# A nanobody against an actinomycete head-to-tail stopper

Target, a head-to-tail stopper from Actinomycetes (possibly one domain of it): MIFHDKVQIRMEVPTGEEDAHGNPIVDITEADTRAEVFPLDTANSIDQSGRVISRYRMVLRTDVDIPSDIGSALTMRWSGFSGVLLVDGTVERHMLRGRLHHYELITKAVT

Starting binder, a 113-residue nanobody: DVQLQASGGGSVQAGGSLRLSCVASQNIYRFLGMGWYRQVPGSQRERVALIALGKAFYAGSVEGRFTISRDNAKNSIYLQMNNLKPEDSAVYYCRAVSKNNYWGQGTQVTVSS

Modelled complex:
Amino acid sequence: MIFHDKVQIRMEVPTGEEDAHGNPIVDITEADTRAEVFPLDTANSIDQSGRVISRYRMVLRTDVDIPSDIGSALTMRWSGFSGVLLVDGTVERHMLRGRLHHYELITKAVT
Amino acid sequence: DVQLQASGGGSVQAGGSLRLSCVASQNIYRFLGMGWYRQVPGSQRERVALIALGKAFYAGSVEGRFTISRDNAKNSIYLQMNNLKPEDSAVYYCRAVSKNNYWGQGTQVTVSS
């Protein structure tokens, strides 16, 4: 499998502590990895603020440990899009001969 | 429900080494991160090491001496502690992070001068 794109994965990991205002204190972790990025929508959608919404399927290498229960904690950046990409749904773990072969996930952006 | 079982604590002279282990009752692929915390009586728990997205992060006081690692097949994380100092004496807790925090029972590490 060939991965032509570079992506940065960023994740906020709650420390279990809160600041003086009750907000969770988080550790931020970032990892660079290789991916293949596929646009899902050929026509742009526009939200109520006039921003373009785009979705991308990403196939990612397994040289990072992407959690299955990520919720909204994980974001991505990719040079083909100027903003932040949010994970939309769950991270799929694709097995080949009993071994993890690649991840697949959907991202979305609001510009 | 997630259970974490920490082990490997003990007594050692300064300069010695210990290896802590933490085994989870569930697949550790689900967690945002896993790590080690330590606490001395009268103080709050402090973060020692965190592993997330395949990267390790350390408190400044242990960097270069401690190594966290993860074995997904064994649902385990480890803390290799080298060149131990008396100030490393504490109860060590493992933690798994999702929407909730999951804590193991502590394991005592005692480093004598």
């Amino acid at each position: 499998m060939i991965f032509h794109d570079k992506v940065q994965i960023r994740m906020e990991v709650p420390t279990g502590e809160e600041d003086a205002h009750g907000n969770p204190i988080v550790d931020i972790t970032e990892a660079d990895t290789r991916a293949e990025v596929f646009p899902l929508d050929t026509a742009n959608s526009i939200d109520q603020s006039g921003r373009v919404i785009s979705r991308y399927r990403m196939v990612l290498r397994t040289d990072v440990d992407i959690p299955s229960d990520i919720g909204s904690a994980l974001t991505m950046r990719w040079s083909g899009f100027s903003g932040v990409l949010l994970v939309d749904g769950t991270v799929e773990r694709h097995m080949l001969r009993g071994r993890l072969h690649h991840y697949e996930l959907i991202t979305k952006a609001v510009t | 429900d997630v259970q974490l079982q920490a082990s490997g604590g003990g007594s050692v002279q300064a300069g010695g080494s210990l290896r802590l282990s933490c085994v989870a009752s569930q697949n550790i692929y689900r967690f945002l991160g896993m790590g080690w915390y330590r606490q001395v009586p009268g103080s709050q728990r402090e973060r020692v090491a965190l592993i997330a997205l395949g990267k390790a992060f350390y408190a400044g006081s242990v960097e270069g001496r401690f190594t966290i690692s993860r074995d997904n097949a064994k649902n385990s994380i480890y803390l290799q502690m080298n060149n131990l100092k008396p100030e490393d004496s504490a109860v060590y807790y493992c933690r798994a992070v999702s929407k909730n925090n999951y804590w193991g029972q502590g394991t005592q590490v005692t480093v004598s001068s």

Numbering runs sequentially along each chain, without an antibody scheme. The site spans target strands carrying Ile9, Met11, Val13, Thr29 and Ala31, and loops carrying Thr15 and residues 64–70. The binder's CDR1 lies against the latter loop, CDR2 covers the strands, and CDR3 reaches Val13 through Thr15.

All structures and binding outcomes here are computed, not measured. Each mutant is made from, and compared with, the best design so far, called the incumbent.

## CDR2 and the target's strands

Does A52F weaken the interaction with the target?

Prediction: Yes, it weakens it. Binder Ala52 only grazes target Met11, Val13 and Thr29. The mutant has no reliable pose, but a phenyl ring may be too large for the space this methyl group occupies.

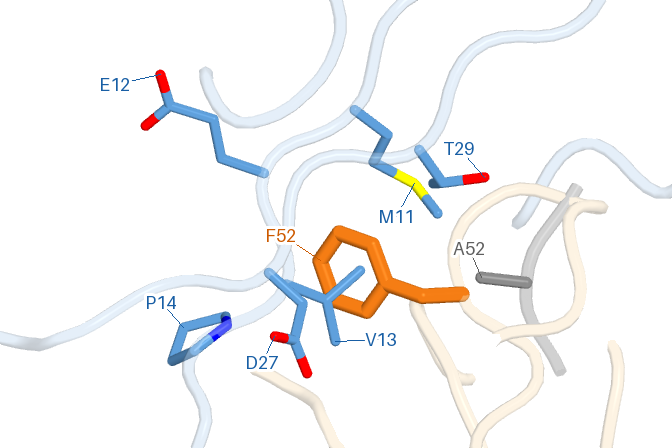
A52F laid onto the earlier pose near target Met11, Val13 and Thr29, with the old side chain gray, the new one orange and target residues blue. Dashes in these pictures mark polar contacts in a single prediction; the text goes by what most predictions agree on, which may be fewer bonds.

Is the binder improved by L53Q+K55D+N101G?

Prediction: It appears not; binding worsens. Binder Leu53 packs against target Ile9, Met11 and Ala31, Lys55 hydrogen-bonds to the backbone of target Glu30, and binder Asn101 is peripheral. Polar groups on a nonpolar patch and an acid near Glu30 are both plausible costs, but the pose is uncertain and no single change can be blamed.

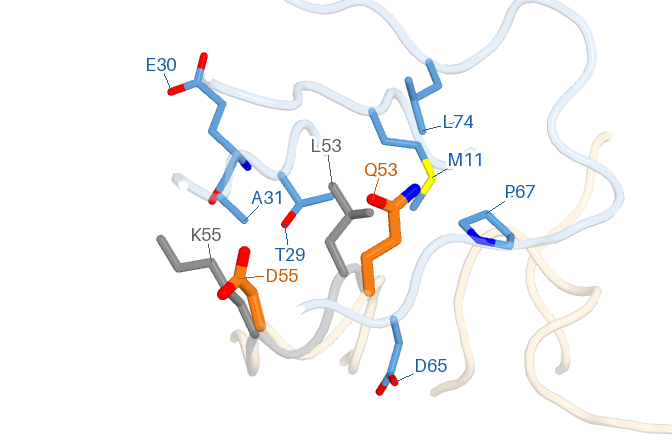
L53Q and K55D laid onto the earlier pose near target Met11, Glu30 and Ala31.

## CDR1 and the neighbouring contacts

Does R30S make the nanobody bind better?

Prediction: No, binding stays about the same. Binder Arg30 makes a salt bridge and a backbone hydrogen bond with target Asp69, whereas serine merely brushes Pro67 and Asp69. The charge pair seems to contribute little, perhaps because water competes for it. The incumbent keeps arginine.

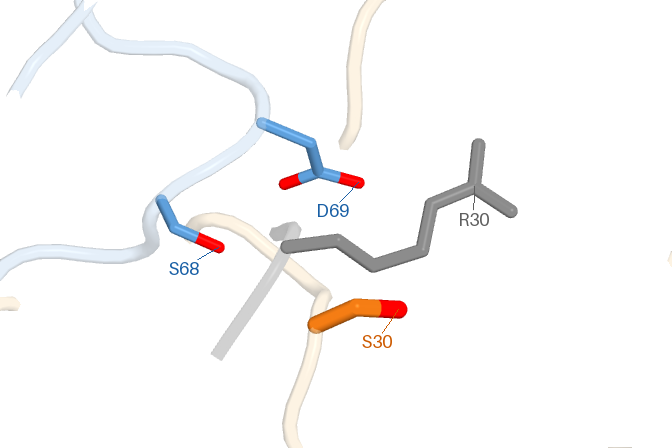
R30S beside target Ser68 and Asp69.

Would R30K+L53Y hurt the binder's grip?

Prediction: Yes, it would weaken binding. Lysine preserves the charge facing target Asp69, while tyrosine brings a large ring to the patch around target Met11. Since position 30 tolerates serine, the ring is the likelier problem, though no dependable pose confirms this.

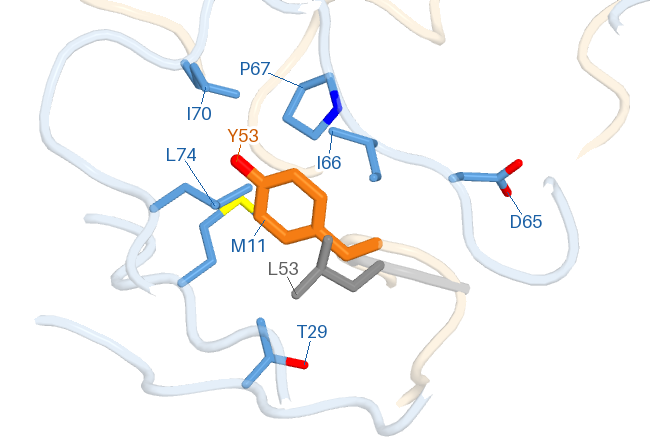
L53Y laid onto the earlier pose near target Met11, Pro67 and Ile70.

What does L50I+A52L+V97T do to binding?

Prediction: It weakens binding. Binder Leu50 and Val97 both rest on target Val13, and binder Ala52 sits close by. The changes alter branching, add polarity and add bulk around that one residue. The complex is poorly defined, although crowding at 52 would fit the A52F result.

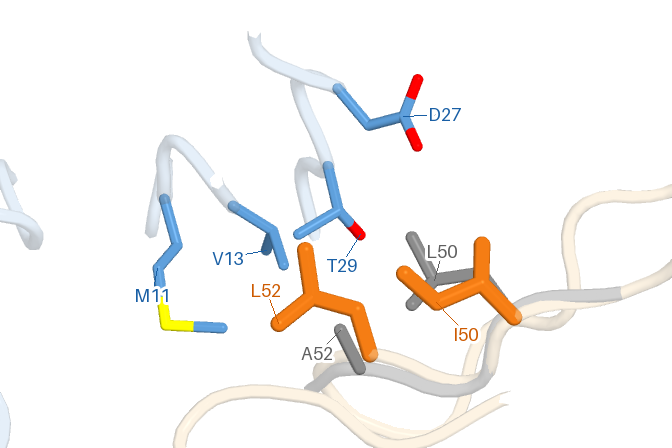
A52L and L50I laid onto the earlier pose near target Met11, Val13, Asp27 and Thr29.

Does the R30Y+L32I mutant hold the target more tightly?

Prediction: Seemingly not; its grip loosens. Tyrosine cannot form a salt bridge with target Asp69. Binder Leu32 nestles among target Met11, Pro67, Ile70 and Ala73, where isoleucine's branch near the backbone may fit less well. Without a trustworthy pose, either could be responsible.

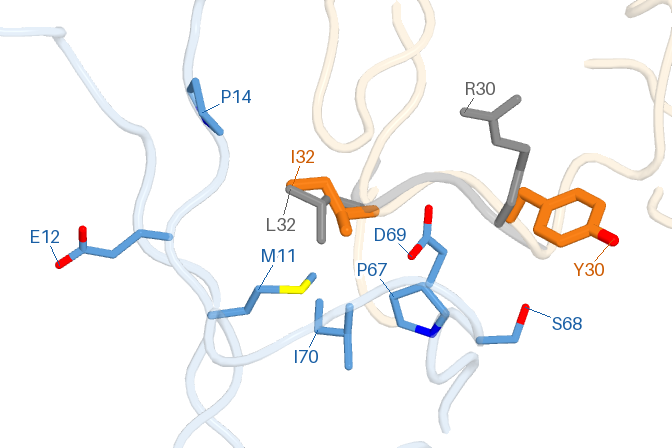
L32I and R30Y near target Met11, Pro67, Asp69 and Ile70.

## The CDR2 edge and CDR3

Does K55I weaken the interaction?

Prediction: No, the interaction tightens. Binder position 55 gives up its hydrogen bond to the target Glu30 backbone but still packs against Ala31, and binder Arg47 stops packing against target Asp27. A compact nonpolar side chain probably suits alanine's methyl group better than a flexible, charged one. K55I joins the incumbent.

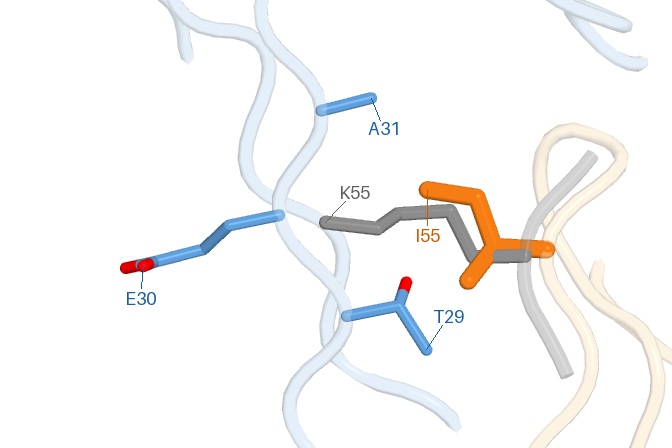
K55I beside target Thr29, Glu30 and Ala31.

Is the binder improved by G54N+R95L+V97I?

Prediction: It appears not; binding worsens sharply, with no convincing pose. Binder Arg95 hydrogen-bonds to the backbone of target Pro14 and Thr15, which a leucine side chain cannot do. That is a plausible cause, but the mutant also enlarges binder Gly54 near target Asp65 and binder Val97 against target Val13.

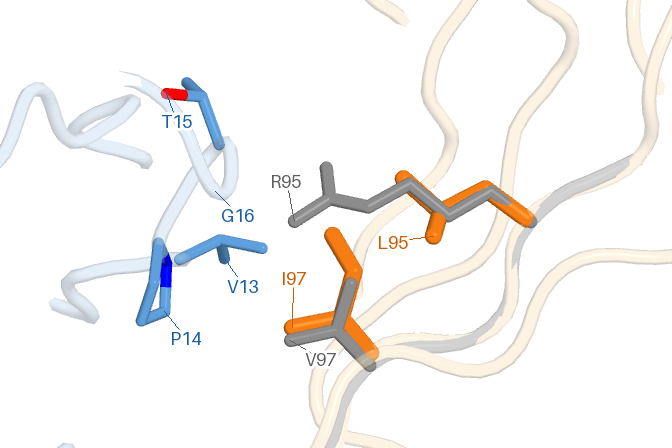
V97I and R95L laid onto the earlier pose near target Val13, Pro14 and Thr15.

## Around binder positions 31, 53 and 57

Does F31I make the nanobody bind better?

Prediction: No, it binds far worse. Binder Phe31 makes only glancing contact with target Pro67, so its contacts do not explain the drop, and the mutant's placement is uncertain. The ring may support the shape of CDR1 from within.

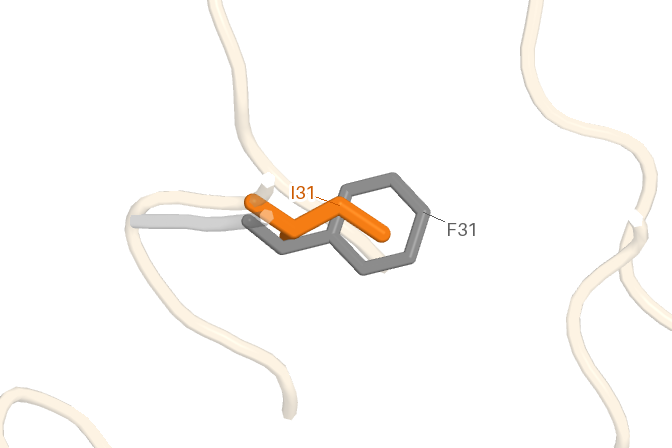
F31I, with no target residue close enough to be drawn.

Would L53I hurt the binder's grip?

Prediction: Yes, it would weaken binding. In the incumbent, binder Leu53 packs against target Ile9, Met11 and Thr29, and forms a backbone hydrogen bond with Asp65. Isoleucine keeps most of this but trades Ile9 for Ala31. The two side chains are equal in size, so leucine's shape and reach seem to matter.

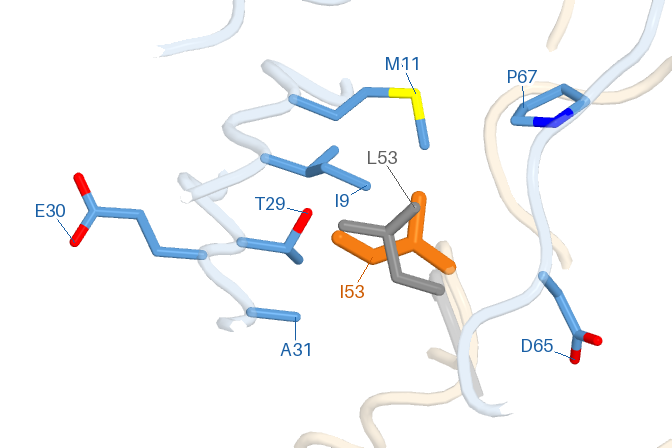
L53I among target Ile9, Met11, Thr29, Ala31 and Asp65.

What does F57N+N101T do to binding?

Prediction: It strengthens binding greatly. Binder Phe57 lies against target Thr29, whereas asparagine hydrogen-bonds to it, a natural pairing for a polar residue. Binder position 101 goes from skimming target Pro14 and Gly16 to having no steady contact. The new bond is an appealing explanation, but neither change is tested alone. Both enter the incumbent.

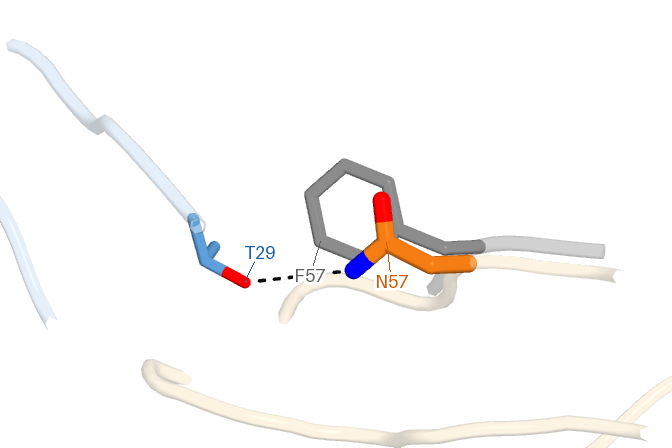
F57N beside target Thr29.

Does F31I, made in this new incumbent, give a tighter hold?

Prediction: Seemingly not; the grip loosens greatly. Isoleucine grazes target Pro67 just as phenylalanine does, but neighbouring binder Arg30 loses its backbone hydrogen bond to target Asp69. That suggests a disturbed CDR1, consistent with a structural role for the ring.

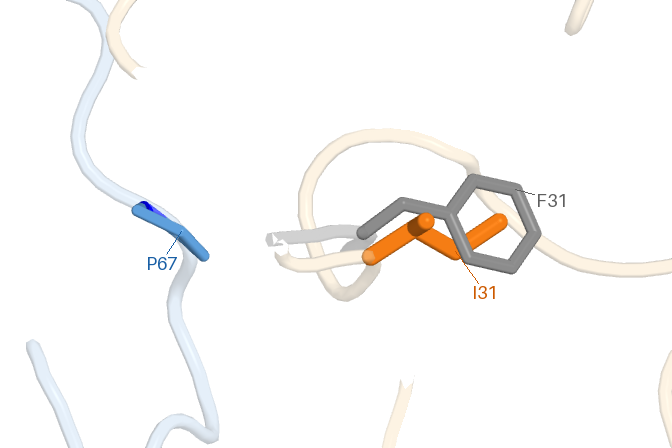
F31I beside target Pro67.

Does F31Y+L53Y weaken the interaction?

Prediction: Yes, it weakens it severely. Binder Tyr31 has no steady target contact. Binder Tyr53 leaves target Ile9, reaches Val13, Pro67 and Ile70, and hydrogen-bonds to the Glu12 backbone. The pose shifts: binder Tyr37 and Arg95 gain polar contacts with target Asp27, but binder Tyr29 loses target Ser68 and Arg93. The gains apparently cannot offset the displacement.

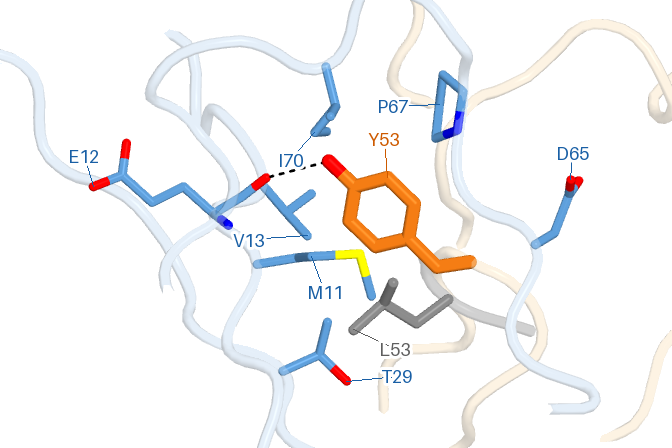
L53Y among target Met11, Glu12, Val13, Pro67 and Ile70.

Is the binder improved by G33E+L53V?

Prediction: It appears not; binding worsens markedly. Binder Gly33 lies near target Val13, where glutamate would add bulk and charge beside a nonpolar surface. Valine at binder position 53 may fall short of target Ile9. With no credible pose, these possibilities cannot be separated.

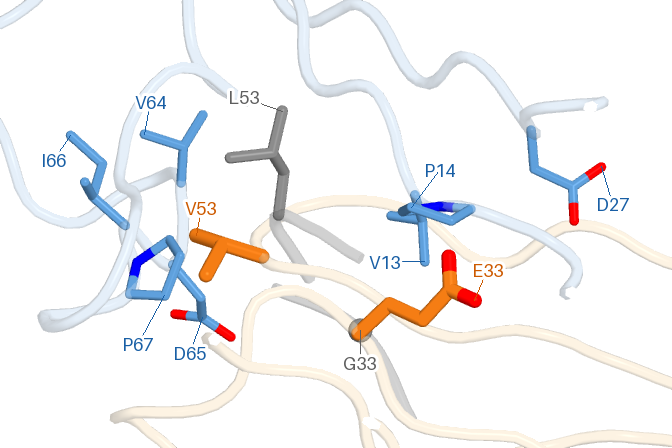
L53V and G33E laid onto the earlier pose near target Val13, Asp27, Asp65 and Pro67.

Does L53Y alone make the nanobody bind better?

Prediction: No, it binds far worse. Binder Tyr53 makes the same contacts as in F31Y+L53Y, the pose shifts again, and binder Tyr29 again lets go of target Ser68 and Arg93. This change is therefore enough to cause a large loss without F31Y. The ring probably fits only by moving the whole binder.

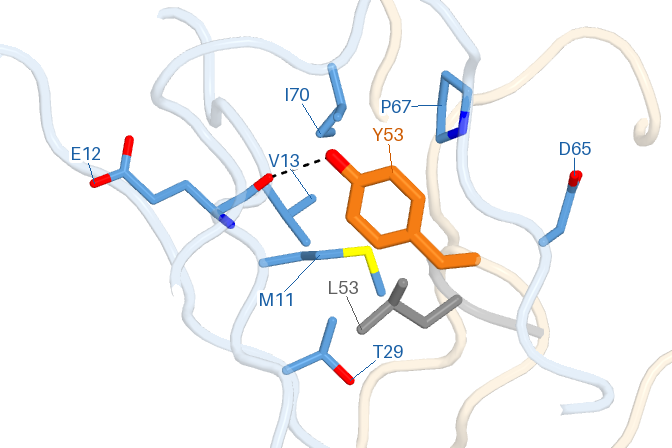
L53Y among target Met11, Glu12, Val13, Pro67 and Ile70.

## Around target Val13 and Asp69

Would L50P+A56P+V97A hurt the binder's grip?

Prediction: No, it would improve it. Binder position 50 loses its packing on target Val13 and Asp27, position 56 stays out of contact, and binder Ala97 only skims target Val13 and Pro14. Binder Leu32 now packs against target Val13. Several contacts disappear, including the Arg30 backbone bond to target Asp69 and the Asn57 bond to target Thr29, so the contacts do not readily explain the gain. Prolines may stiffen CDR2, or smaller side chains may allow closer seating. All three changes are carried forward.

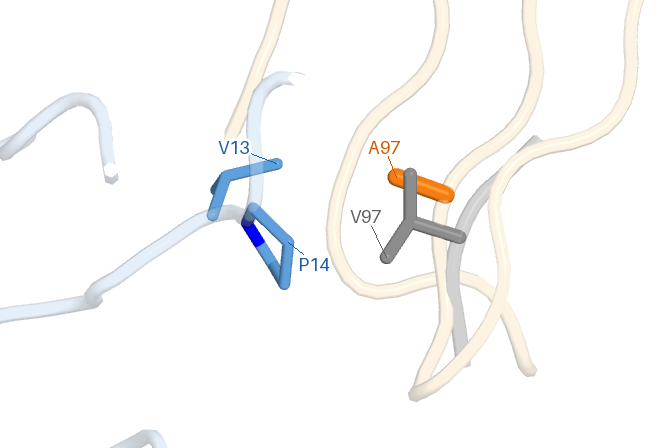
V97A beside target Val13 and Pro14.

What does R30H+G33A do to binding?

Prediction: It weakens binding. Binder His30 loses the salt bridge to target Asp69 and touches that loop only lightly, while binder Ala33 gains packing against target Val13. The tolerance of R30S casts suspicion on the added methyl at 33, but that result comes from an earlier design and neither change is isolated here.

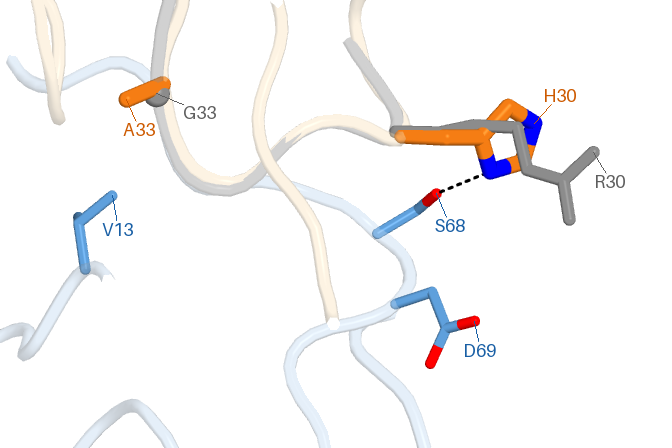
R30H and G33A near target Val13, Ser68 and Asp69.

Does the R30N+I55D mutant hold the target more tightly?

Prediction: Seemingly not; its grip loosens greatly, and no clear pose emerges. Asparagine removes the charge facing target Asp69. Aspartate replaces binder Ile55, which packs against target Thr29 and Ala31, with an acid near target Glu30. The predicted benefit of K55I makes position 55 the stronger suspect.

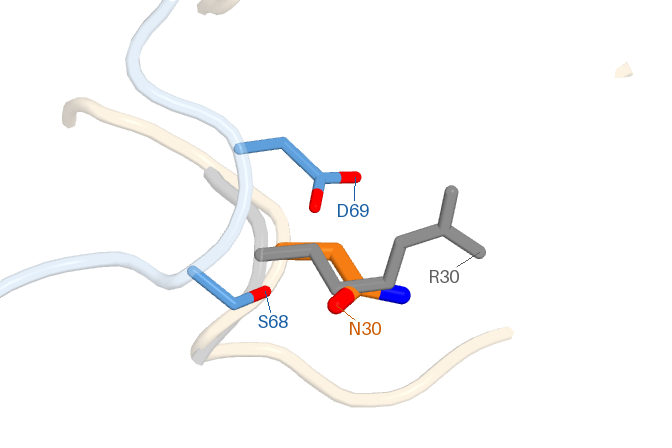
R30N laid onto the earlier pose beside target Ser68 and Asp69.

## What this target wants

The best design carries L50P+K55I+A56P+F57N+V97A+N101T. It has a confidently modelled interface and is predicted to bind far better than the start.

Final binder: DVQLQASGGGSVQAGGSLRLSCVASQNIYRFLGMGWYRQVPGSQRERVAPIALGIPNYAGSVEGRFTISRDNAKNSIYLQMNNLKPEDSAVYYCRAASKNTYWGQGTQVTVSS

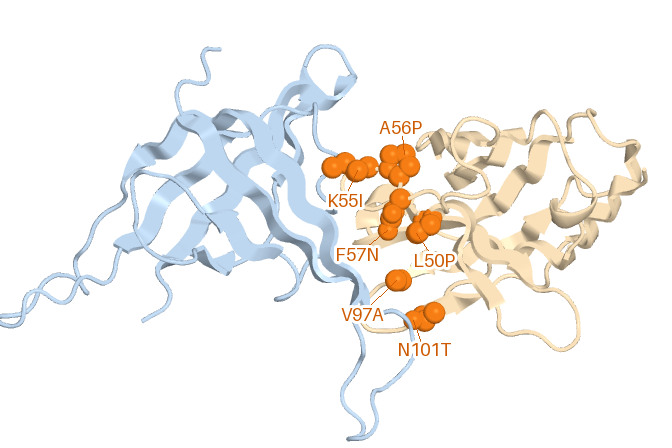
The final complex, with the target pale blue, the binder pale orange and side chains that differ from the start as orange spheres.

The predictions favor aliphatic side chains on the target's nonpolar surface: binder Leu53 against Ile9, Met11 and Thr29, binder Ile55 against Thr29 and Ala31, and binder Leu32 against Val13, Pro14, Ile70 and Ala73. Shape matters at 53, where even isoleucine is predicted to bind less well.

Around this centre, the final model has binder Tyr29 holding target Ser68 and Arg93, binder Arg95 hydrogen-bonding to the target backbone at Pro14 and Thr15, and binder Arg70 pairing with target Asp65. Binder Arg30 pairs with target Asp69, though serine is tolerated there in the starting design. The predictions also favor keeping binder Phe31, despite its scant contact, and a small residue at 52. Asn57 with Thr101, and Pro50 with Pro56 and Ala97, are supported only as groups.

The clearest things to avoid are phenylalanine at binder position 52, tyrosine or isoleucine at 53, and isoleucine at 31. Mutants with several changes also argue, less directly, against an acid at 55, a side chain at 33 and the loss of Arg95. Throughout, the predictions favor a well-seated fit over simply adding contacts.